User: The target is ThiS from Syntrophobacteraceae, a sulfur carrier protein in thiamine biosynthesis. Where does this 79-residue minibinder sit on it?

Target sequence: MKIRVESFATYRDYTERLPQDKQMDVPDGAVIQDVLAALGVPTDKPIILLVNGRARPAHAPLREGDHLVFFPPLEGG

Starting binder sequence: SIEALKRQAAYYESALIARAIRNGLSPRVVERVRRMFGIVRRAFEEDDDERWLRQALIVILREAVKDIREAIEEKRAAQ

Here is the predicted structure of the unmutated complex.
Amino acid sequence: MKIRVESFATYRDYTERLPQDKQMDVPDGAVIQDVLAALGVPTDKPIILLVNGRARPAHAPLREGDHLVFFPPLEGG
Amino acid sequence: SIEALKRQAAYYESALIARAIRNGLSPRVVERVRRMFGIVRRAFEEDDDERWLRQALIVILREAVKDIREAIEEKRAAQ
């Protein structure tokens, strides 16, 4: 299935190599964590995950055409 | 309030786009700023947790400001 993936701030580089349309092929039934792992995003750092504008946990499933956005939470100003 | 956050987001987006246009930045920079604030607007429509929405706005604002500043610096360096 295809999803769109964008990231910002300290996570920006992990999506830099994606095509201009930011689409990514993932296995059917993938969860957010599977996508993060495929992009090399570390699992031990705080992260905010949005799917179609809604905050979701890392184990949330993805569907065809979903828009995944991730960035760090604000810490220490 | 969430309504205040929506008004702030609209204000900041307009101000940053005006700055990009005034500095002659490429249409791609303007489009990126619009997409970034579009992400926040969609979040305002889909979620009612003010804590997360405020955090999302602040992160996106900081990133958009950084992108515009870097684009201005790159334009100056190319002259």

Reply: The site includes a hydrophobic stretch formed by the target's Phe8, Ile48, Val69, Phe71 and Leu74, along with the charged Glu6 and Arg12 and a loop around Gly53. The binder lays its second and third helices against this surface. All structures and binding outcomes here come from a prediction model, not from measurement.

User: What does A43S, in helix 2, do?

Reply: The variant is about level with the start by the score, so the mutation is not kept. Binder Ala43 rests against the target's Gly53. Serine holds that contact and adds a hydrogen bond to the glycine backbone, which may only repay the cost of taking its hydroxyl out of water.

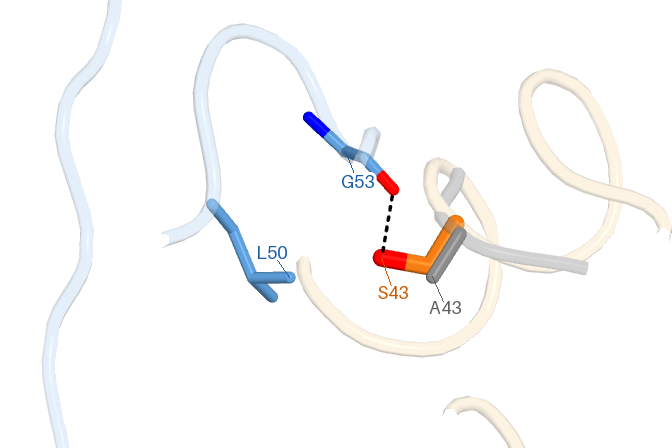
A43S is shown with target Leu50 and Gly53, with the old side chain gray, the new one orange and target residues blue. Here and below, any dashes link polar atoms that lie close in one sampled model; a bond that most other predictions lack is treated as absent in the text.

User: What about R35S in helix 2 together with E63D in helix 3?

Reply: This pair is superior by the score and becomes the best design so far. Binder Arg35 forms a salt bridge with target Glu6 but also lies near the positive Arg4, whereas serine just grazes Glu6. Asp63 keeps the glutamate's contacts with the target: packing against Phe8, a hydrogen bond to the Ala9 backbone and a salt bridge with Arg12. Binder Ala43 also eases away from target Gly53. Reduced repulsion or the shorter acid could explain the gain, but their effects can't be separated.

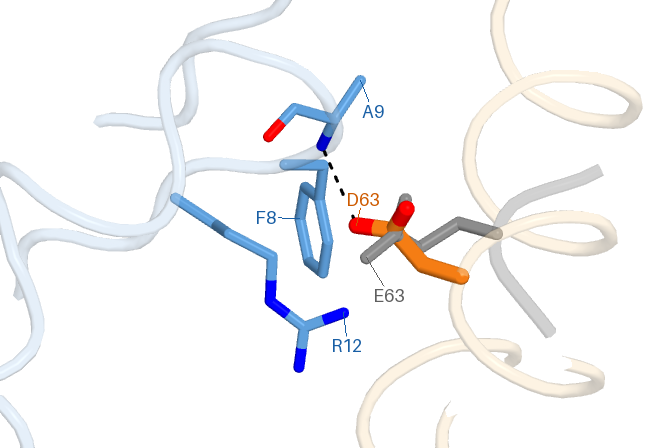
E63D is shown with target Phe8, Ala9 and Arg12.

User: How do Q55N and I60A, both in helix 3, fare on that background?

Reply: They are far inferior by the score, and the pair is dropped. In the best design so far, Gln55 lies against target Leu74 and hydrogen-bonds to its backbone, while Ile60 meets target Phe8. The variant can't be placed reliably on the target, so its contacts are unknown, and this result alone doesn't single out either mutation.

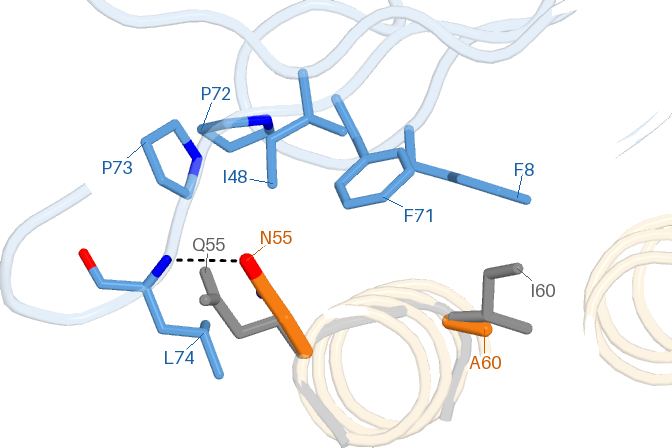
Q55N and I60A are shown with target Phe8, Ile48, Phe71, Pro72, Pro73 and Leu74.

User: And A43L, back in helix 2?

Reply: By the score it is far inferior, so alanine stays. Binder Ala43 only brushes target Gly53, and with leucine no dependable binding arrangement emerges. Since serine is tolerated, the position probably has room only for a small side chain.

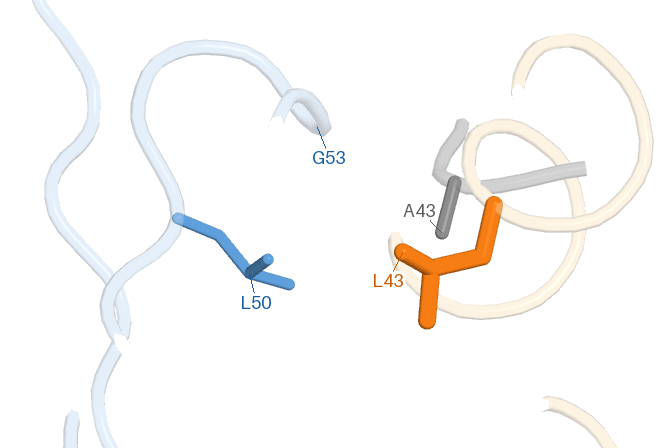
A43L appears beside target Leu50 and Gly53.

User: What happens with Q55N alone?

Reply: It is superior by the score and is carried forward. Where glutamine engages only target Leu74, asparagine hydrogen-bonds to the backbones of both Pro72 and Leu74 and nestles against Ile48, Phe71, Pro73 and Leu74. Binder Val59 also gains contact with target Ala9. The shorter amide seems better placed to pair with this loop's backbone. This also points to I60A as the likely cause of the earlier pair's decline.

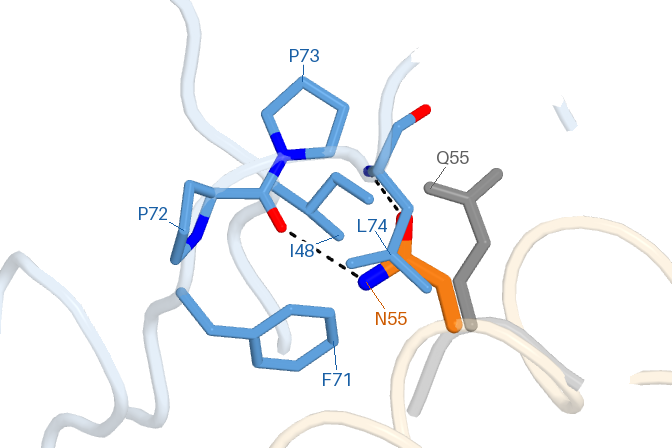
Q55N is shown among target Ile48, Phe71, Pro72, Pro73 and Leu74.

User: What does W52S, in helix 3, change?

Reply: The variant is superior by the score, making it the best design so far. Binder Trp52 leans on target Ile48, while serine has no lasting contact with the target. Binder Asn55 loses its packing with target Ile48 and Phe71, and binder Val59 moves from target Ala9 to Phe8. These contacts don't readily explain a gain, though the bulky indole may fit awkwardly here.

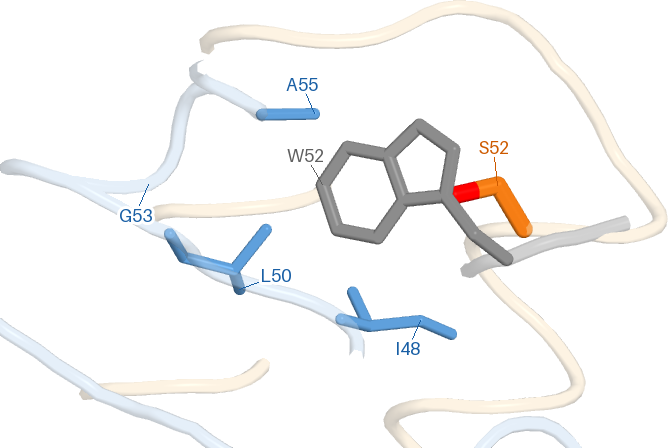
W52S is shown with target Ile48, Leu50, Gly53 and Ala55.

User: And V65R, further along that helix?

Reply: It is inferior by the score, and valine is retained. Neither side chain makes steady contact with the target, so the interface offers no direct explanation. An effect on the binder's own packing or charge is possible.

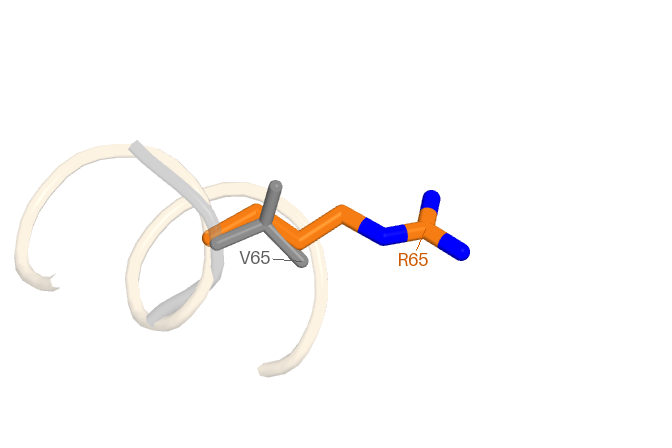
V65R is shown with no target residue near enough to be drawn.

User: How does S52I compare?

Reply: Isoleucine is superior to serine by the score and joins the best design so far. It lightly touches the target's Ile48, Leu50 and Ala55, where serine has no stable partner. Binder Asn55 regains target Ile48 and Phe71, and the binder's loop residue Asp47 gains a hydrogen bond to the backbone of target Ala55, although binder Val59 loses target Phe8 and Leu74. A medium aliphatic side chain may suit this nonpolar patch by covering it without crowding.

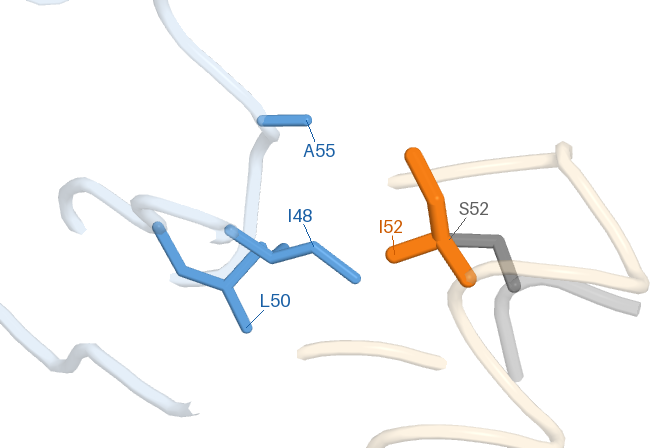
S52I appears with target Ile48, Leu50 and Ala55.

User: What is the effect of D63N, in helix 3?

Reply: The score puts this variant as inferior, so aspartate remains. Binder Asp63 packs against target Phe8 and Arg12, hydrogen-bonds to the Ala9 backbone and forms a salt bridge with Arg12. Asparagine keeps the Phe8 contact, but loses the backbone bond and offers Arg12 only a hydrogen bond. The two side chains are nearly the same size, which suggests that the charged carboxylate matters.

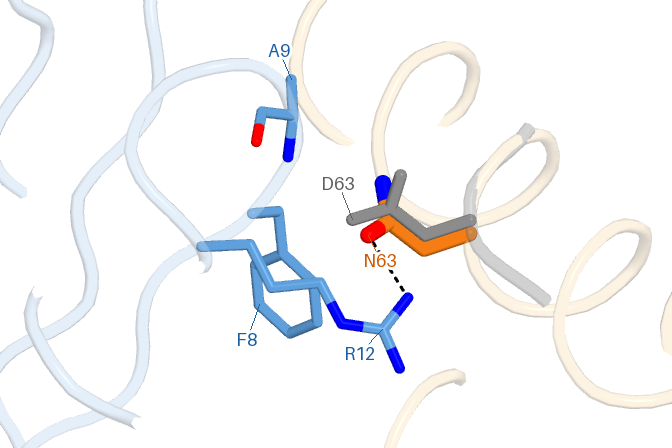
D63N is shown with target Phe8, Ala9 and Arg12.

User: And D63I at the same position?

Reply: That one is far inferior by the score and is discarded. No trustworthy complex is predicted, so there are no new contacts to examine. Isoleucine's side chain can neither pair with target Arg12 nor accept a hydrogen bond from the Ala9 backbone, which plausibly makes it costlier than asparagine.

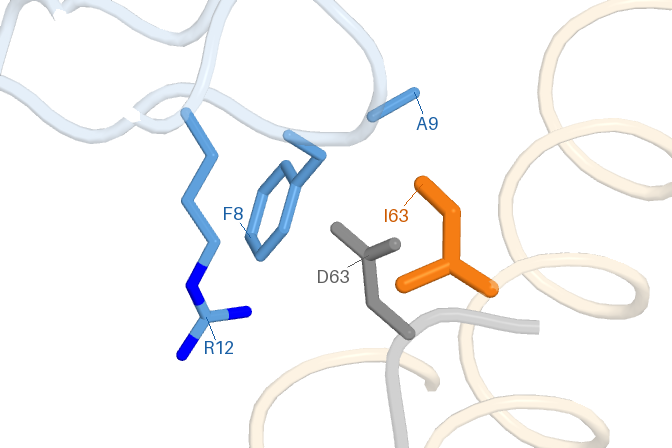
D63I is shown with target Phe8, Ala9 and Arg12.

User: What about M36Q, in helix 2?

Reply: Glutamine is inferior by the score, and methionine stays. Binder Met36 lies against the ring of target Phe8, which glutamine hardly reaches. The salt bridge that binder Arg32 makes with target Glu6 in the best design so far also disappears. Methionine's flexible, nonpolar chain probably suits an aromatic surface better than an amide does.

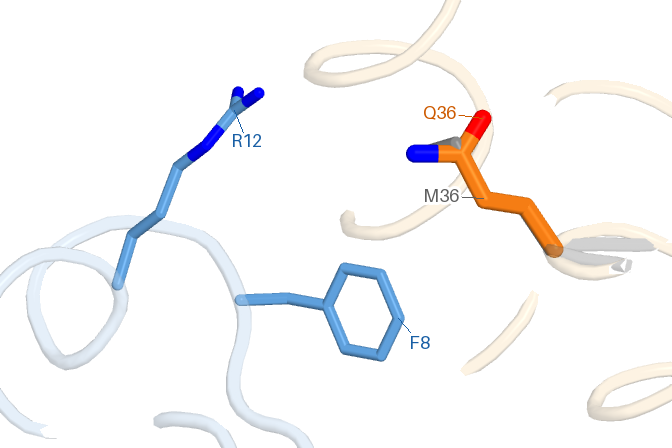
M36Q appears beside target Phe8 and Arg12.

User: How does I39R, one turn along, come out?

Reply: It comes out far inferior by the score and is not adopted. Binder Ile39 fits against the target's Phe8, His67 and Val69, while the arginine variant has no reliable placement. A long, charged side chain is likely hard to accommodate in this largely nonpolar spot.

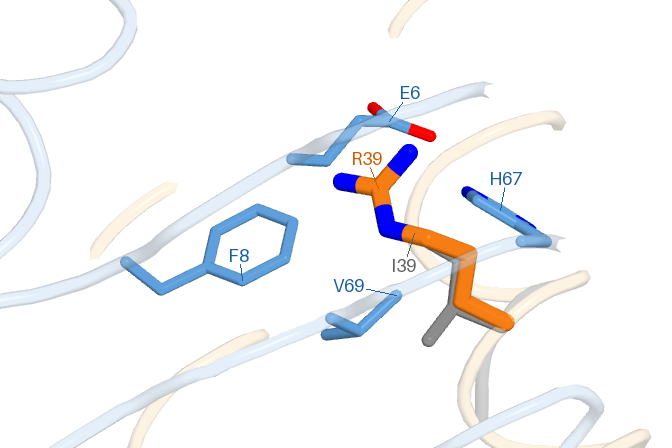
I39R is laid onto the earlier design's pose, with target Glu6, Phe8, His67 and Val69.

User: What do I52F and A56S do together in helix 3?

Reply: Together they are far inferior by the score, so neither is kept. Phe52 packs more fully than isoleucine against target Ile48, Leu50 and Ala55, and Ser56 touches target Phe71 as alanine does. Binder Glu46 gains a salt bridge with target Arg54, and binder Val59 trades target Ala9 for Leu74, but binder Asn55 loses target Ile48 and Phe71. The ring might displace its neighbors, or the hydroxyl might sit poorly against Phe71. Either mutation could be responsible.

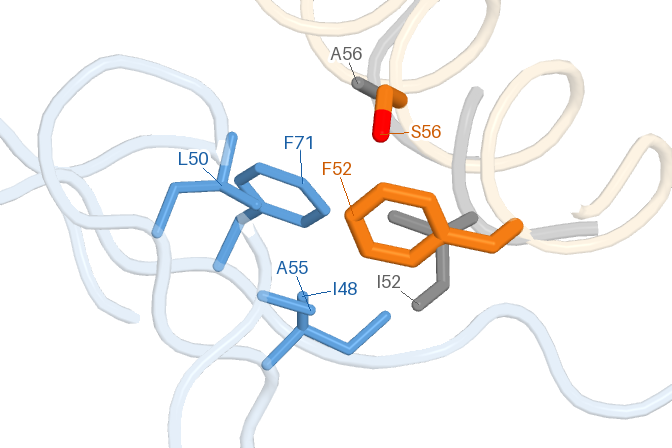
I52F and A56S are shown with target Ile48, Leu50, Ala55 and Phe71.

User: And I52L?

Reply: The two are roughly equal by the score, so isoleucine is retained. Leucine settles against target Ile48 and Leu50, which isoleucine only skims. Binder Asp47 also picks up target Arg54, and binder Val59 picks up target Leu74. The added contacts bring no clear benefit, suggesting that either aliphatic shape serves.

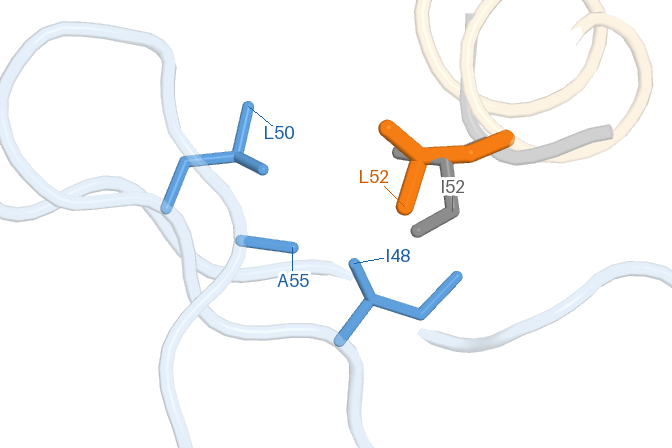
I52L appears with target Ile48, Leu50 and Ala55.

User: What happens with I60E, in helix 3?

Reply: This variant is far inferior by the score and is set aside. Binder Ile60 presses against target Phe8, and with glutamate the binder's position becomes uncertain. Taken with the variant containing I60A, this suggests that the position needs hydrophobic bulk.

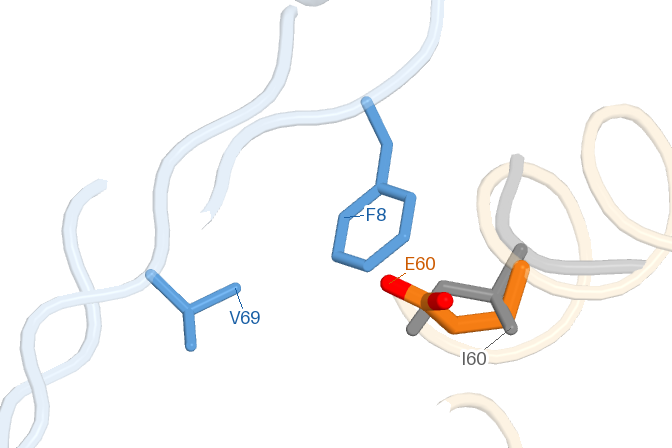
I60E is laid onto the earlier design's pose, with target Phe8 and Val69.

User: How about M36D, in helix 2?

Reply: By the score, aspartate is far inferior, and methionine again stays. Asp36 gives up the packing against target Phe8 for a salt bridge with Arg12. Its neighbors rearrange too: binder Arg32 loses its bridge to target Glu6, leaves Lys22 and meets Arg12, binder Ile39 shifts from target His67 to Glu6, and binder Val40 reaches target Phe8. As with glutamine, losing methionine's contact with the ring appears costly, and the new ion pair doesn't compensate.

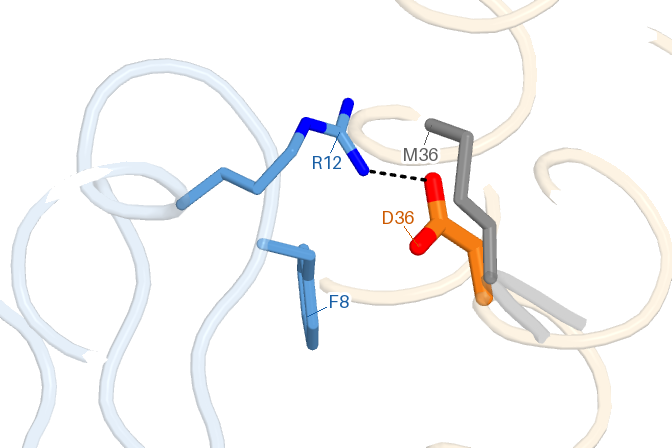
M36D is shown with the old binder laid onto the new pose, beside target Phe8 and Arg12.

User: What does E46Q, at the end of helix 2, do?

Reply: It leaves the design essentially unchanged by the score, so glutamate is kept. Both side chains rest against the target's Gly53 and Arg54. The negative charge seems to contribute little, despite the nearby arginine.

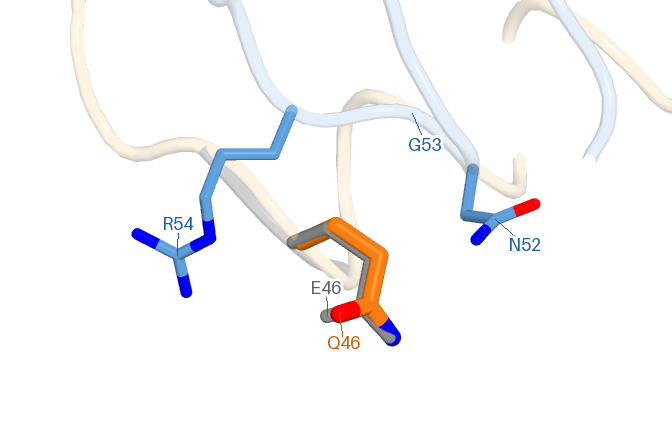
E46Q is shown with target Asn52, Gly53 and Arg54.

User: And N55E, in helix 3?

Reply: Glutamate is inferior by the score and is not carried forward. It still touches target Ile48, Pro73 and Leu74, but loses Phe71 and the hydrogen bonds to the Pro72 and Leu74 backbones. Binder Val59 also moves from target Ala9 to Phe8. Glutamate is longer than asparagine and can't donate a hydrogen bond, so it probably matches this loop less well.

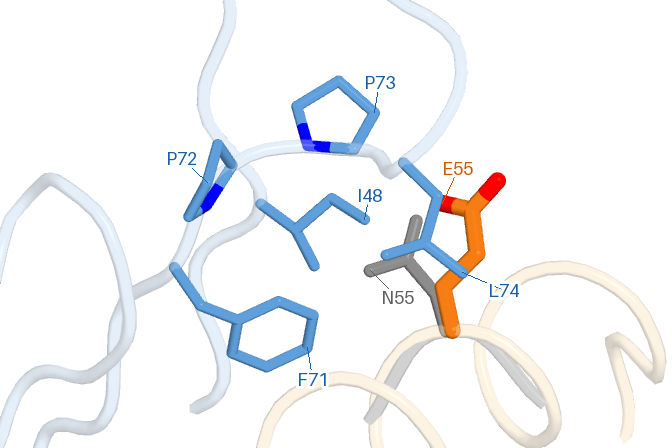
N55E is shown among target Ile48, Phe71, Pro72, Pro73 and Leu74.

User: Which design is best overall?

Reply: It is the one carrying R35S, W52I, Q55N and E63D relative to the start. It is far superior to the starting design by the score, and its interface is predicted with confidence.

Its sequence: SIEALKRQAAYYESALIARAIRNGLSPRVVERVRSMFGIVRRAFEEDDDERILRNALIVILRDAVKDIREAIEEKRAAQ

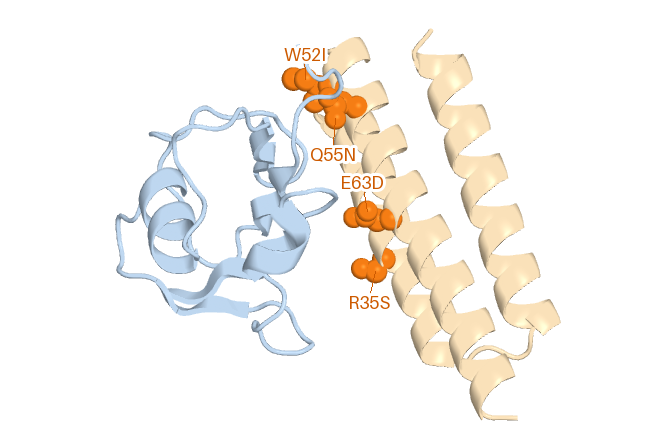
The whole final complex is shown with the target pale blue, the binder pale orange and side chains that differ from the start as orange spheres.

User: What does this target want from a binder?

Reply: The predictions favor nonpolar side chains around target Phe8, supplied by binder Met36, Ile39 and Ile60. Binder Ala56, Ile58 and Val59 extend that surface over target Phe71 and Leu74. They also favor short polar side chains that meet the target's backbone: binder Asn55 for target Pro72 and Leu74, and binder Asp63 for target Ala9. Asp63 also joins binder Asp67 in pairing with target Arg12.

Elsewhere on the binder, the predictions prefer isoleucine or leucine at position 52 and a small residue at 43, while 46 accepts glutamate or glutamine. Serine at 35 is supported only in combination with Asp63.

They disfavor polar or charged replacements for the hydrophobic residues around target Phe8, loss of the binder's acid at 63, glutamate at 55, bulk at 43, arginine at 65 and probably aromatic rings at 52. An extra hydrogen bond or salt bridge is not enough by itself to improve predicted binding.